Q: How can a nanobody cover a greasy patch of alanine, phenylalanine and valine while satisfying the lysines, glutamates and polar loop around it? That is the problem at this site on a YpoC-like domain-containing protein from Bacillales.

Target sequence: MSERHFPLDTVFNQWYSEKDGIAKFFRDRNTQAARAPMKKHIANFFAVLFEINNLQLNNSDEVIEQVDKLKIKPINSKERLSFLIESPTHYHSFIQLSEMFEELEKQYRKLLAIEQNKTRITDQ

Starting nanobody: QVQLQESGGGLVQPGGSLRLSCAASGTDLEYTFMGWYRQAPGKERELVASIASGAYSAYAESVEGRFTISRDNVKNTLYLQMNSLKPEDTAMYYCRDLLSSSWGQGTQVTVSS

Structure prediction before any mutation:
């Protein structure tokens, strides 16, 4: 088992366990309370995104400018992530982050299934 | 305004160890996505290690198993522990907030036999 694959589940699980609490902050119009958990999960999303893509972004360009080069990512990731960074306490950012986590997890699970089939075939 | 100050570089023999520090102000490292980059002479900067909230960290293949990125949220300081150093690790090392344009000034690491 590769450590790169299993630690990523923790990030997804943390998001899913905490997202309803963040949604409540927005419903209550308490955007101050939403700031810390939104920034936390935005940072964690970037970390998972780069880990899934094997950290091959190795130049001095801003990280956001390298998102379009990633093979495994949500649709329109650069624009959506740029908005998250700029406006982490906007309700639209919460909606986008929620959708991006679901989209990325779906692609990640698909990648894991493909890798498991390759491992099973080659280990024979 | 985010300010980052690296320290801890120096001259070390192959196989040796160094610990780099990055003191931050103007941002709370606990909720950021931080990285260490290095730039060898004549080469582009490359990301060698990154860390996000909850201590989720990742490493470039060339340093995996030898370098450890960590963070002290009380001191608001990022660290890079570098063990089993090799001549090819010689570079200027920079810390960076990966989600912004903020860079430190760099600290030189030289590994020489």
């Amino acid at each position: 088992m590769s450590e790169r694959h299993f630690p990523l589940d923790t990030v997804f699980n943390q998001w899913y366990s905490e997202k309803d609490g963040i949604a409540k902050f927005f419903r209550d119009r308490n955007t101050q309370a939403a700031r810390a958990p939104m920034k936390k999960h935005i940072a964690n999303f970037f970390a998972v995104l780069f880990e899934i893509n094997n950290l091959q972004l190795n130049n001095s360009d801003e990280v956001i400018e390298q998102v379009d080069k990633l093979k495994i990512k949500p649709i329109n990731s650069k624009e959506r992530l740029s908005f998250l960074i700029e406006s982490p306490t906007h309700y639209h950012s919460f909606i986008q982050l929620s959708e991006m986590f679901e989209e990325l997890e779906k692609q990640y699970r698909k990648l894991l299934a493909i890798e498991q089939n390759k491992t099973r075939i080659t280990d024979q | 305004q985010v300010q980052l100050q690296e320290s801890g570089g120096g001259l070390v023999q192959p196989g040796g160890s160094l610990r780099l520090s990055c003191a931050a102000s103007g941002t709370d490292l606990e909720y950021t996505f931080m990285g260490w980059y290095r730039q060898a002479p004549g080469k582009e900067r490359e990301l060698v290690a990154s860390i996000a909230s909850g201590a989720y960290s990742a490493y470039a293949e060339s340093v995996e198993g030898r370098f450890t990125i960590s963070r002290d949220n009380v001191k608001n300081t990022l660290y890079l522990q570098m063990n089993s150093l090799k001549p090819e690790d010689t570079a200027m090392y920079y810390c960076r907030d990966l989600l912004s344009s903020s860079w430190g000034q760099g600290t030189q690491v030289t590994v020489s036999s």

A: All structures and outcomes here come from computation, not measurement. Numbering runs sequentially along each chain, with no antibody scheme. Initially, binder Phe33 lies against target Ala43, Phe46, Ala47 and Phe50, and binder Leu99 against Phe46 and Ile85. Binder Arg96 hydrogen-bonds to the target's loop backbone at Asp61.

Q: With that as the reference, what does F33L+R96Y+L99N do?

A: It ranks far worse. No reliable pose emerges, so the new contacts are unknown. Shrinking Phe33 in CDR1 and making Leu99 in CDR3 polar may uncover target Phe46, while Arg96's hydrogen-bonding group also goes. The blame cannot be divided.

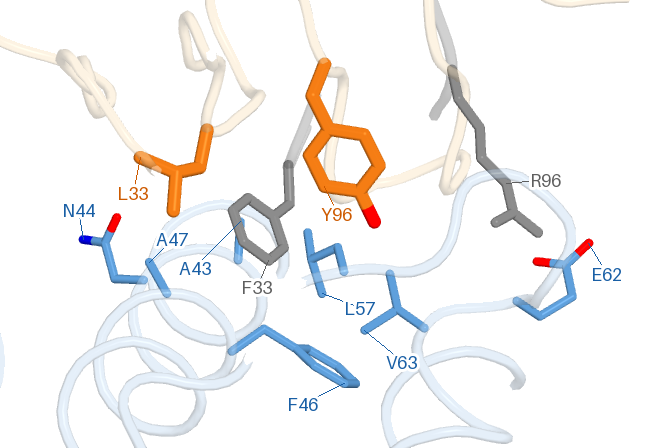
F33L and R96Y near target Phe46, Ala47 and Val63, with old side chains gray, new ones orange and target residues blue. Throughout, dashed lines are the polar contacts of just the one model drawn; the discussion ignores those that don't recur across predictions.

Q: What about T32W+A58M+L99Q?

A: This design also ranks far worse and cannot be placed with confidence. Binder Thr32 and Ala58 only graze target Ala43 and Glu51, respectively. Larger replacements may not fit, and glutamine probably suits Leu99's nonpolar surroundings poorly.

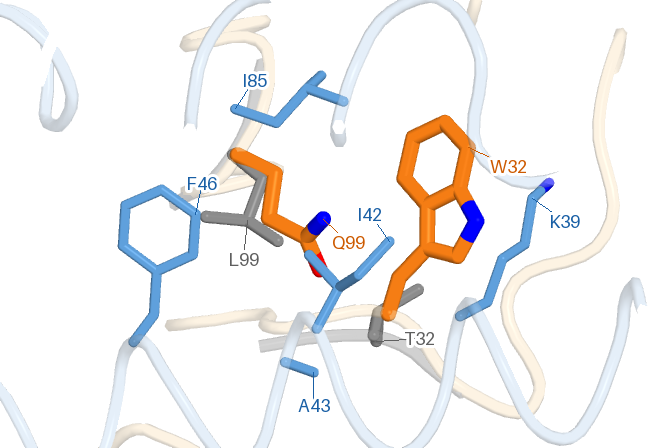
L99Q and T32W near target Ala43, Phe46 and Ile85.

Q: And Y31V+S53G+L98I?

A: It ranks better and becomes the reference. Binder Val31 keeps tyrosine's contacts with target Ala36, Lys39 and Lys40, so a small aliphatic group seems sufficient beside the lysines' hydrocarbon stems. Binder Ile98 adds target Leu57 to leucine's contact with Val63. There are losses too: Gly53 in CDR2 only skims target Lys40 and Asn44, where serine packs and makes a backbone hydrogen bond, and binder Leu99 leaves Ile85.

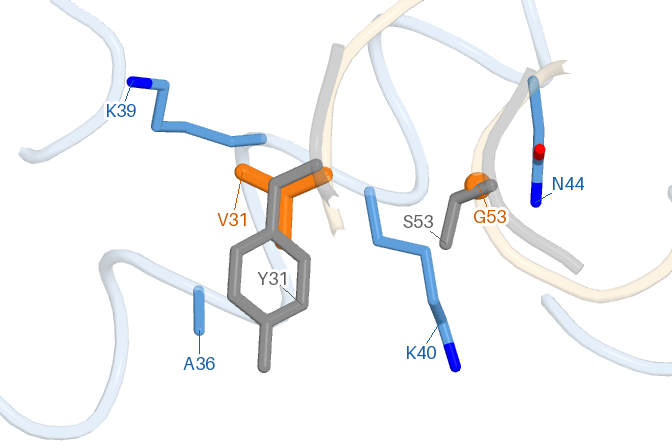
Y31V and S53G beside target Ala36, Lys39, Lys40 and Asn44.

Q: How does G53E+R96W fare from there?

A: It ranks far worse. Binder Glu53 rests against target Lys40, while Trp96 trades arginine's hydrogen bonds to the target's Asn59 and Asp61 backbone for contact with Val63. The nanobody shifts, and its Leu99 loses target Phe46. Arginine may be anchoring the pose.

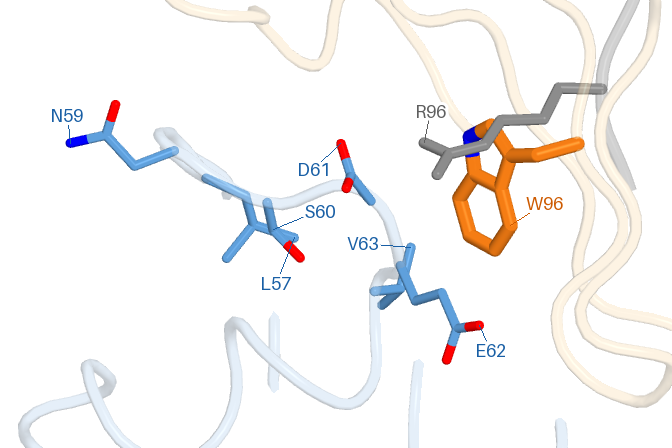
R96W beside target Asn59, Asp61 and Val63.

Q: What happens with F33Y+L99K?

A: The design ranks far worse, with no dependable pose. In the reference, Phe33 meets target Phe46, Ala47 and Leu57, and binder Leu99 meets Ala43 and Phe46. Burying a hydroxyl and a charge there is probably costly.

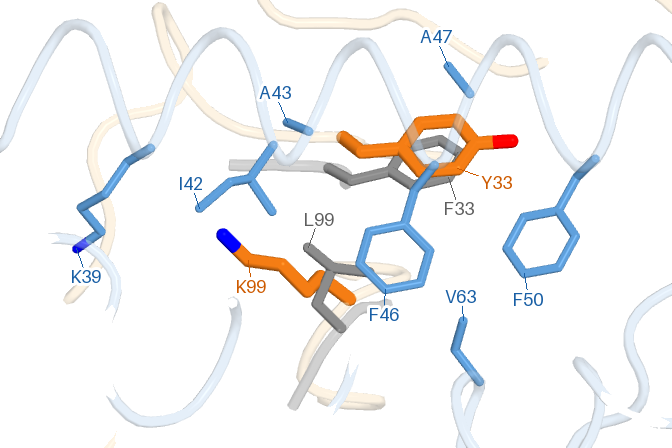
F33Y and L99K near target Ala43, Phe46 and Ala47.

Q: And A52Y+G53A?

A: That ranks worse. Both positions go from glancing to closer contact, Tyr52 with target Phe6 and Ala47, and Ala53 with target Lys40. However, binder Phe33 loses target Phe46, and binder Tyr56 loses Ala47. The added bulk seems to disturb neighboring packing.

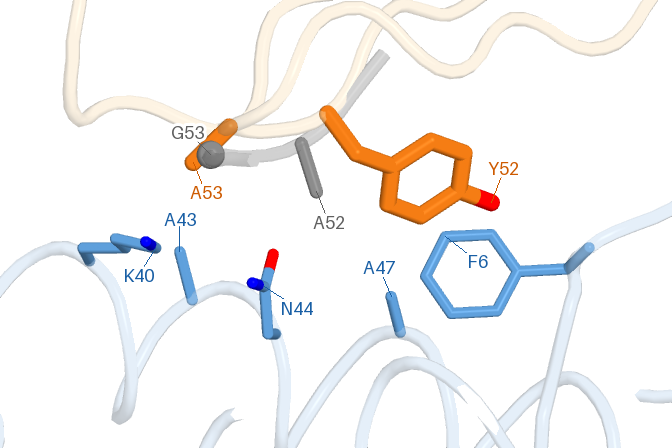
A52Y and G53A near target Phe6, Lys40 and Ala47.

Q: Where does G53E+I98L land?

A: It ranks far worse. Binder Glu53 again lies against target Lys40 without a predicted salt bridge, so its charge may go uncompensated. Restoring leucine also loosens isoleucine's contacts with target Leu57 and Val63. Either could matter.

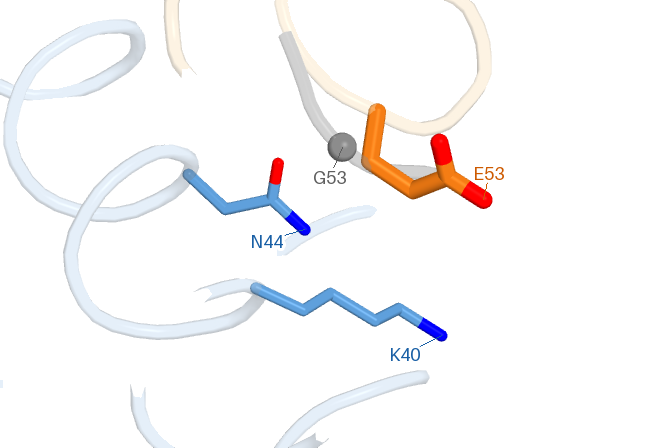
G53E beside target Lys40 and Asn44.

Q: What of A52H+L99V+S101F?

A: It ranks far worse, and its placement is uncertain. Binder Ala52 lies close to target Ala43, Asn44 and Ala47, and binder Ser101 close to Ser60 and Glu62. Rings may crowd those spots, while valine may fall short of target Phe46.

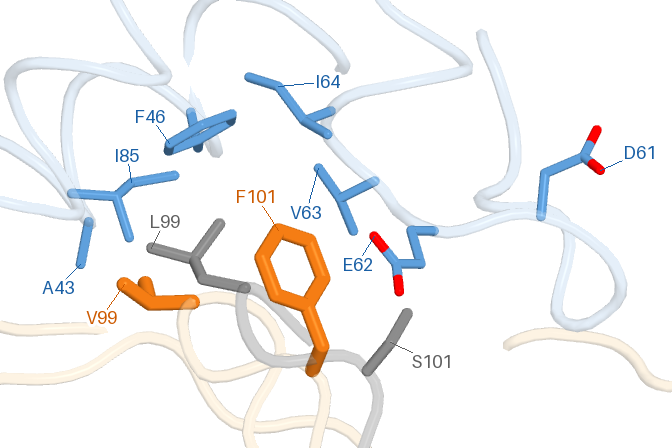
L99V and S101F near target Phe46, Glu62 and Ile85.

Q: How about V31I+G53S+S101N?

A: It ranks about the same, so the reference stays. Binder Ile31 keeps valine's partners, Ser53 makes a backbone hydrogen bond to target Asn44, and Asn101 settles against target Glu62, which serine only brushes. These extra contacts bring no net gain.

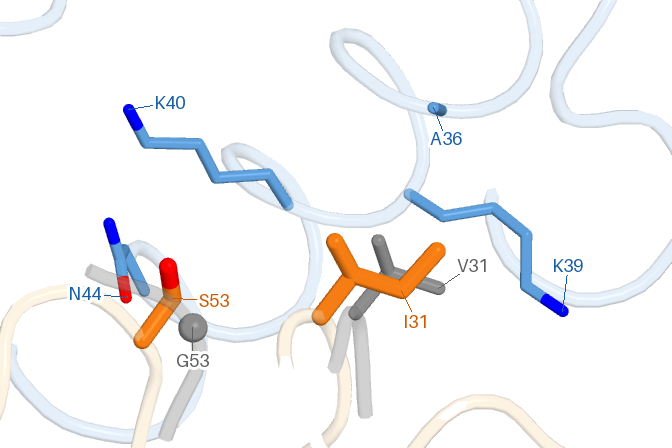
V31I and G53S beside target Ala36, Lys39, Lys40 and Asn44.

Q: And V31F+L99K?

A: This pair ranks far worse. Binder Phe31 keeps target Ala36 and Lys40 but loses Lys39. Binder Lys99 gives up target Ala43 and Phe46 and scarcely reaches Val63. Since the starting nanobody accommodates a ring at 31, lysine is the likelier cause.

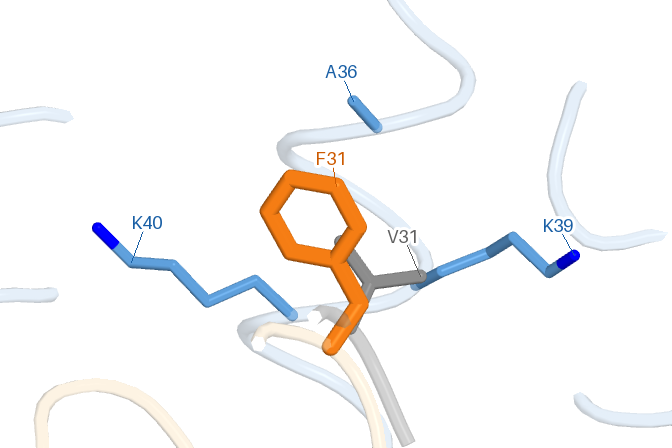
V31F beside target Ala36, Lys39 and Lys40.

Q: What does L29I+A55V do?

A: It ranks better, and both mutations enter the reference. Binder Val55 reaches target Thr10, where alanine makes no lasting contact. Binder Ala52 gains target Ala43, though Ile98 loses target Leu57. Neither residue at 29 steadily touches the target, so valine's extra nonpolar surface is the plausible, though unisolated, explanation.

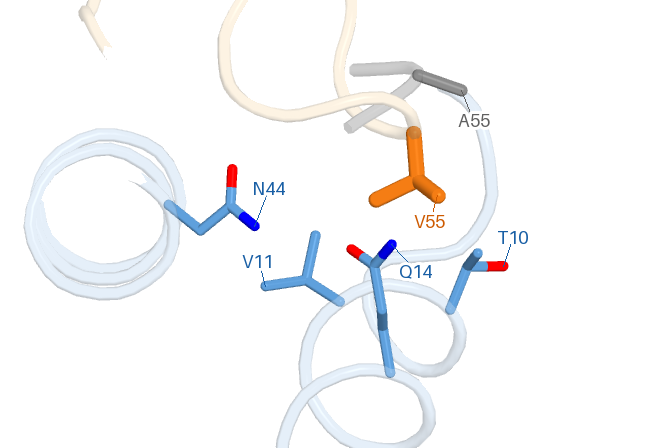
A55V near target Thr10, Val11 and Gln14.

Q: And S57I+A58V?

A: The result ranks worse. Binder Ile57 loses serine's faint contact with target Phe6, and Val58, like alanine, only grazes target Glu51. Binder Phe33 and Ala52 both lose target Ala43, which may outweigh gains at target Leu8, Leu57 and Glu62.

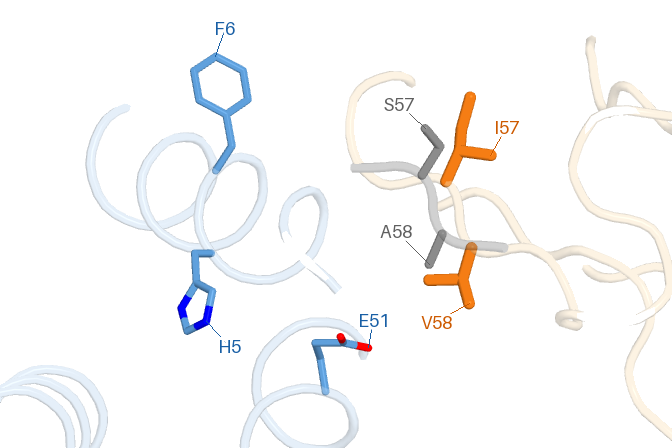
A58V and S57I near target His5, Phe6 and Glu51.

Q: How does V31I+F33Y compare?

A: It ranks worse. Binder Ile31 preserves valine's contacts. Tyr33 keeps target Phe46, Ala47 and Leu57, but it and binder Ala52 lose Ala43, even as binder Ile98 regains Leu57. Because Ile31 appears tolerated earlier, suspicion falls on the hydroxyl entering a nonpolar patch.

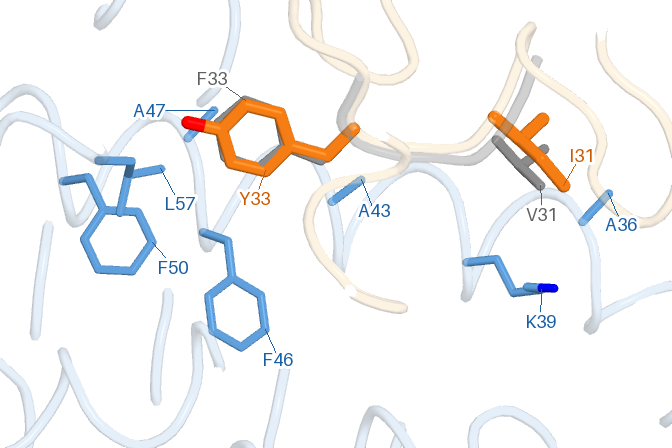
F33Y and V31I near target Ala36, Ala43, Phe46 and Leu57.

Q: What about T32A+A58G?

A: This design ranks better and takes over as the reference. Binder Ala32 skims target Ala43 as threonine does, Gly58 loses a faint contact with target Glu51, and binder Leu99 loses Ala43. The contacts do not explain the improvement.

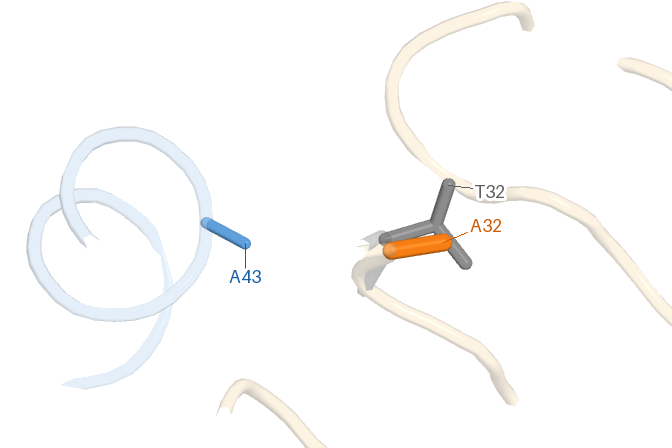
T32A beside target Ala43.

Q: And V31P+V55G+Y56R?

A: It ranks far worse, without a trustworthy pose. In the reference, Val55 nestles among target Phe6, Thr10, Val11 and Gln14, while binder Tyr56 lies against Phe6, Ala47 and Glu51 and hydrogen-bonds to that glutamate. Glycine and arginine probably cannot reproduce this fit, and proline may distort CDR1.

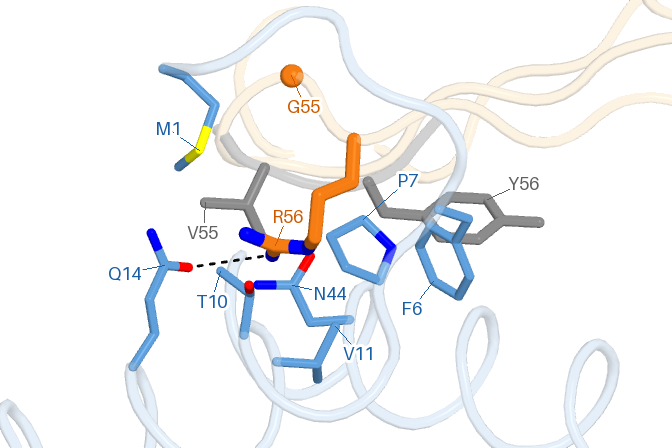
Y56R and V55G near target Phe6, Thr10, Val11 and Gln14.

Q: What comes of A32M+G54E+V55G?

A: It ranks far worse. Binder Glu54 turns a passing contact with target Lys40 into a salt bridge, but Met32 only brushes target Lys39 and Ala43, and Gly55 loses valine's packing. Binder Ala52 leaves target Ala43, and Tyr56 loses its hydrogen bond to target Glu51. Neither the bridge nor new contacts with target Pro7, Val11 and Phe50 appear to compensate.

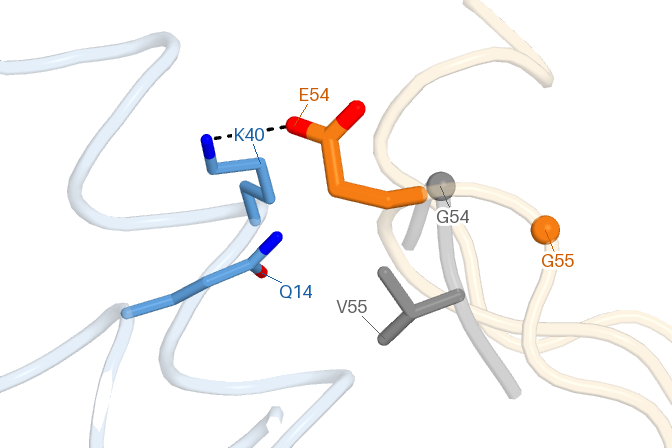
V55G and G54E near target Gln14 and Lys40, with the old binder laid onto the new pose.

Q: Which design is best overall?

A: The one carrying L29I+Y31V+T32A+S53G+A55V+A58G+L98I. It ranks far better than the start, and its interface is predicted with confidence.

Its sequence: QVQLQESGGGLVQPGGSLRLSCAASGTDIEVAFMGWYRQAPGKERELVASIAGGVYSGYAESVEGRFTISRDNVKNTLYLQMNSLKPEDTAMYYCRDILSSSWGQGTQVTVSS

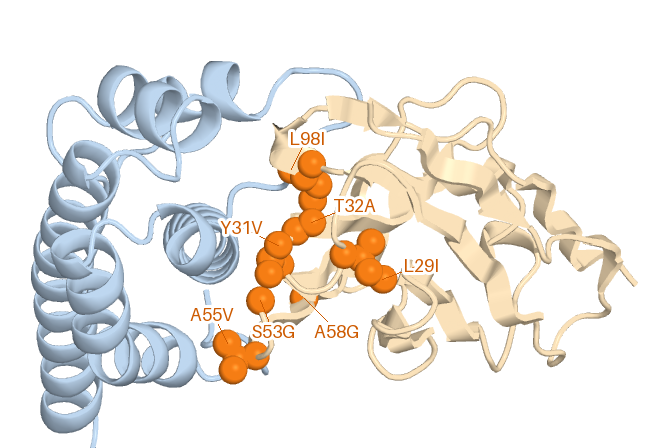
The whole final complex, with the target pale blue, the binder pale orange and side chains that differ from the start as orange spheres.

Q: So what does this target want from a binder?

A: The predictions favor a nonpolar center, with binder Phe33 and Leu99 on target Phe46, and binder Ile98 on Val63. Around it, they favor compact aliphatic groups, Val31 against the target's lysines and Val55 by target Thr10 and Val11, plus Tyr56, a ring that can hydrogen-bond to target Glu51. The target's loop backbone takes hydrogen bonds from binder Arg96 and framework Tyr37, while framework Arg45 and Trp103 rest on target Asn59. Small residues suit binder positions 32, 52, 53 and 58, with Gly53's backbone hydrogen-bonding to target Asn44 in the best design.

Because the mutations come in groups, individual preferences remain inferences. Still, the predictions argue against polar or shorter side chains at binder position 99, a hydroxyl at 33, glutamate at 53, glycine at 55, and rings at 52 or 96.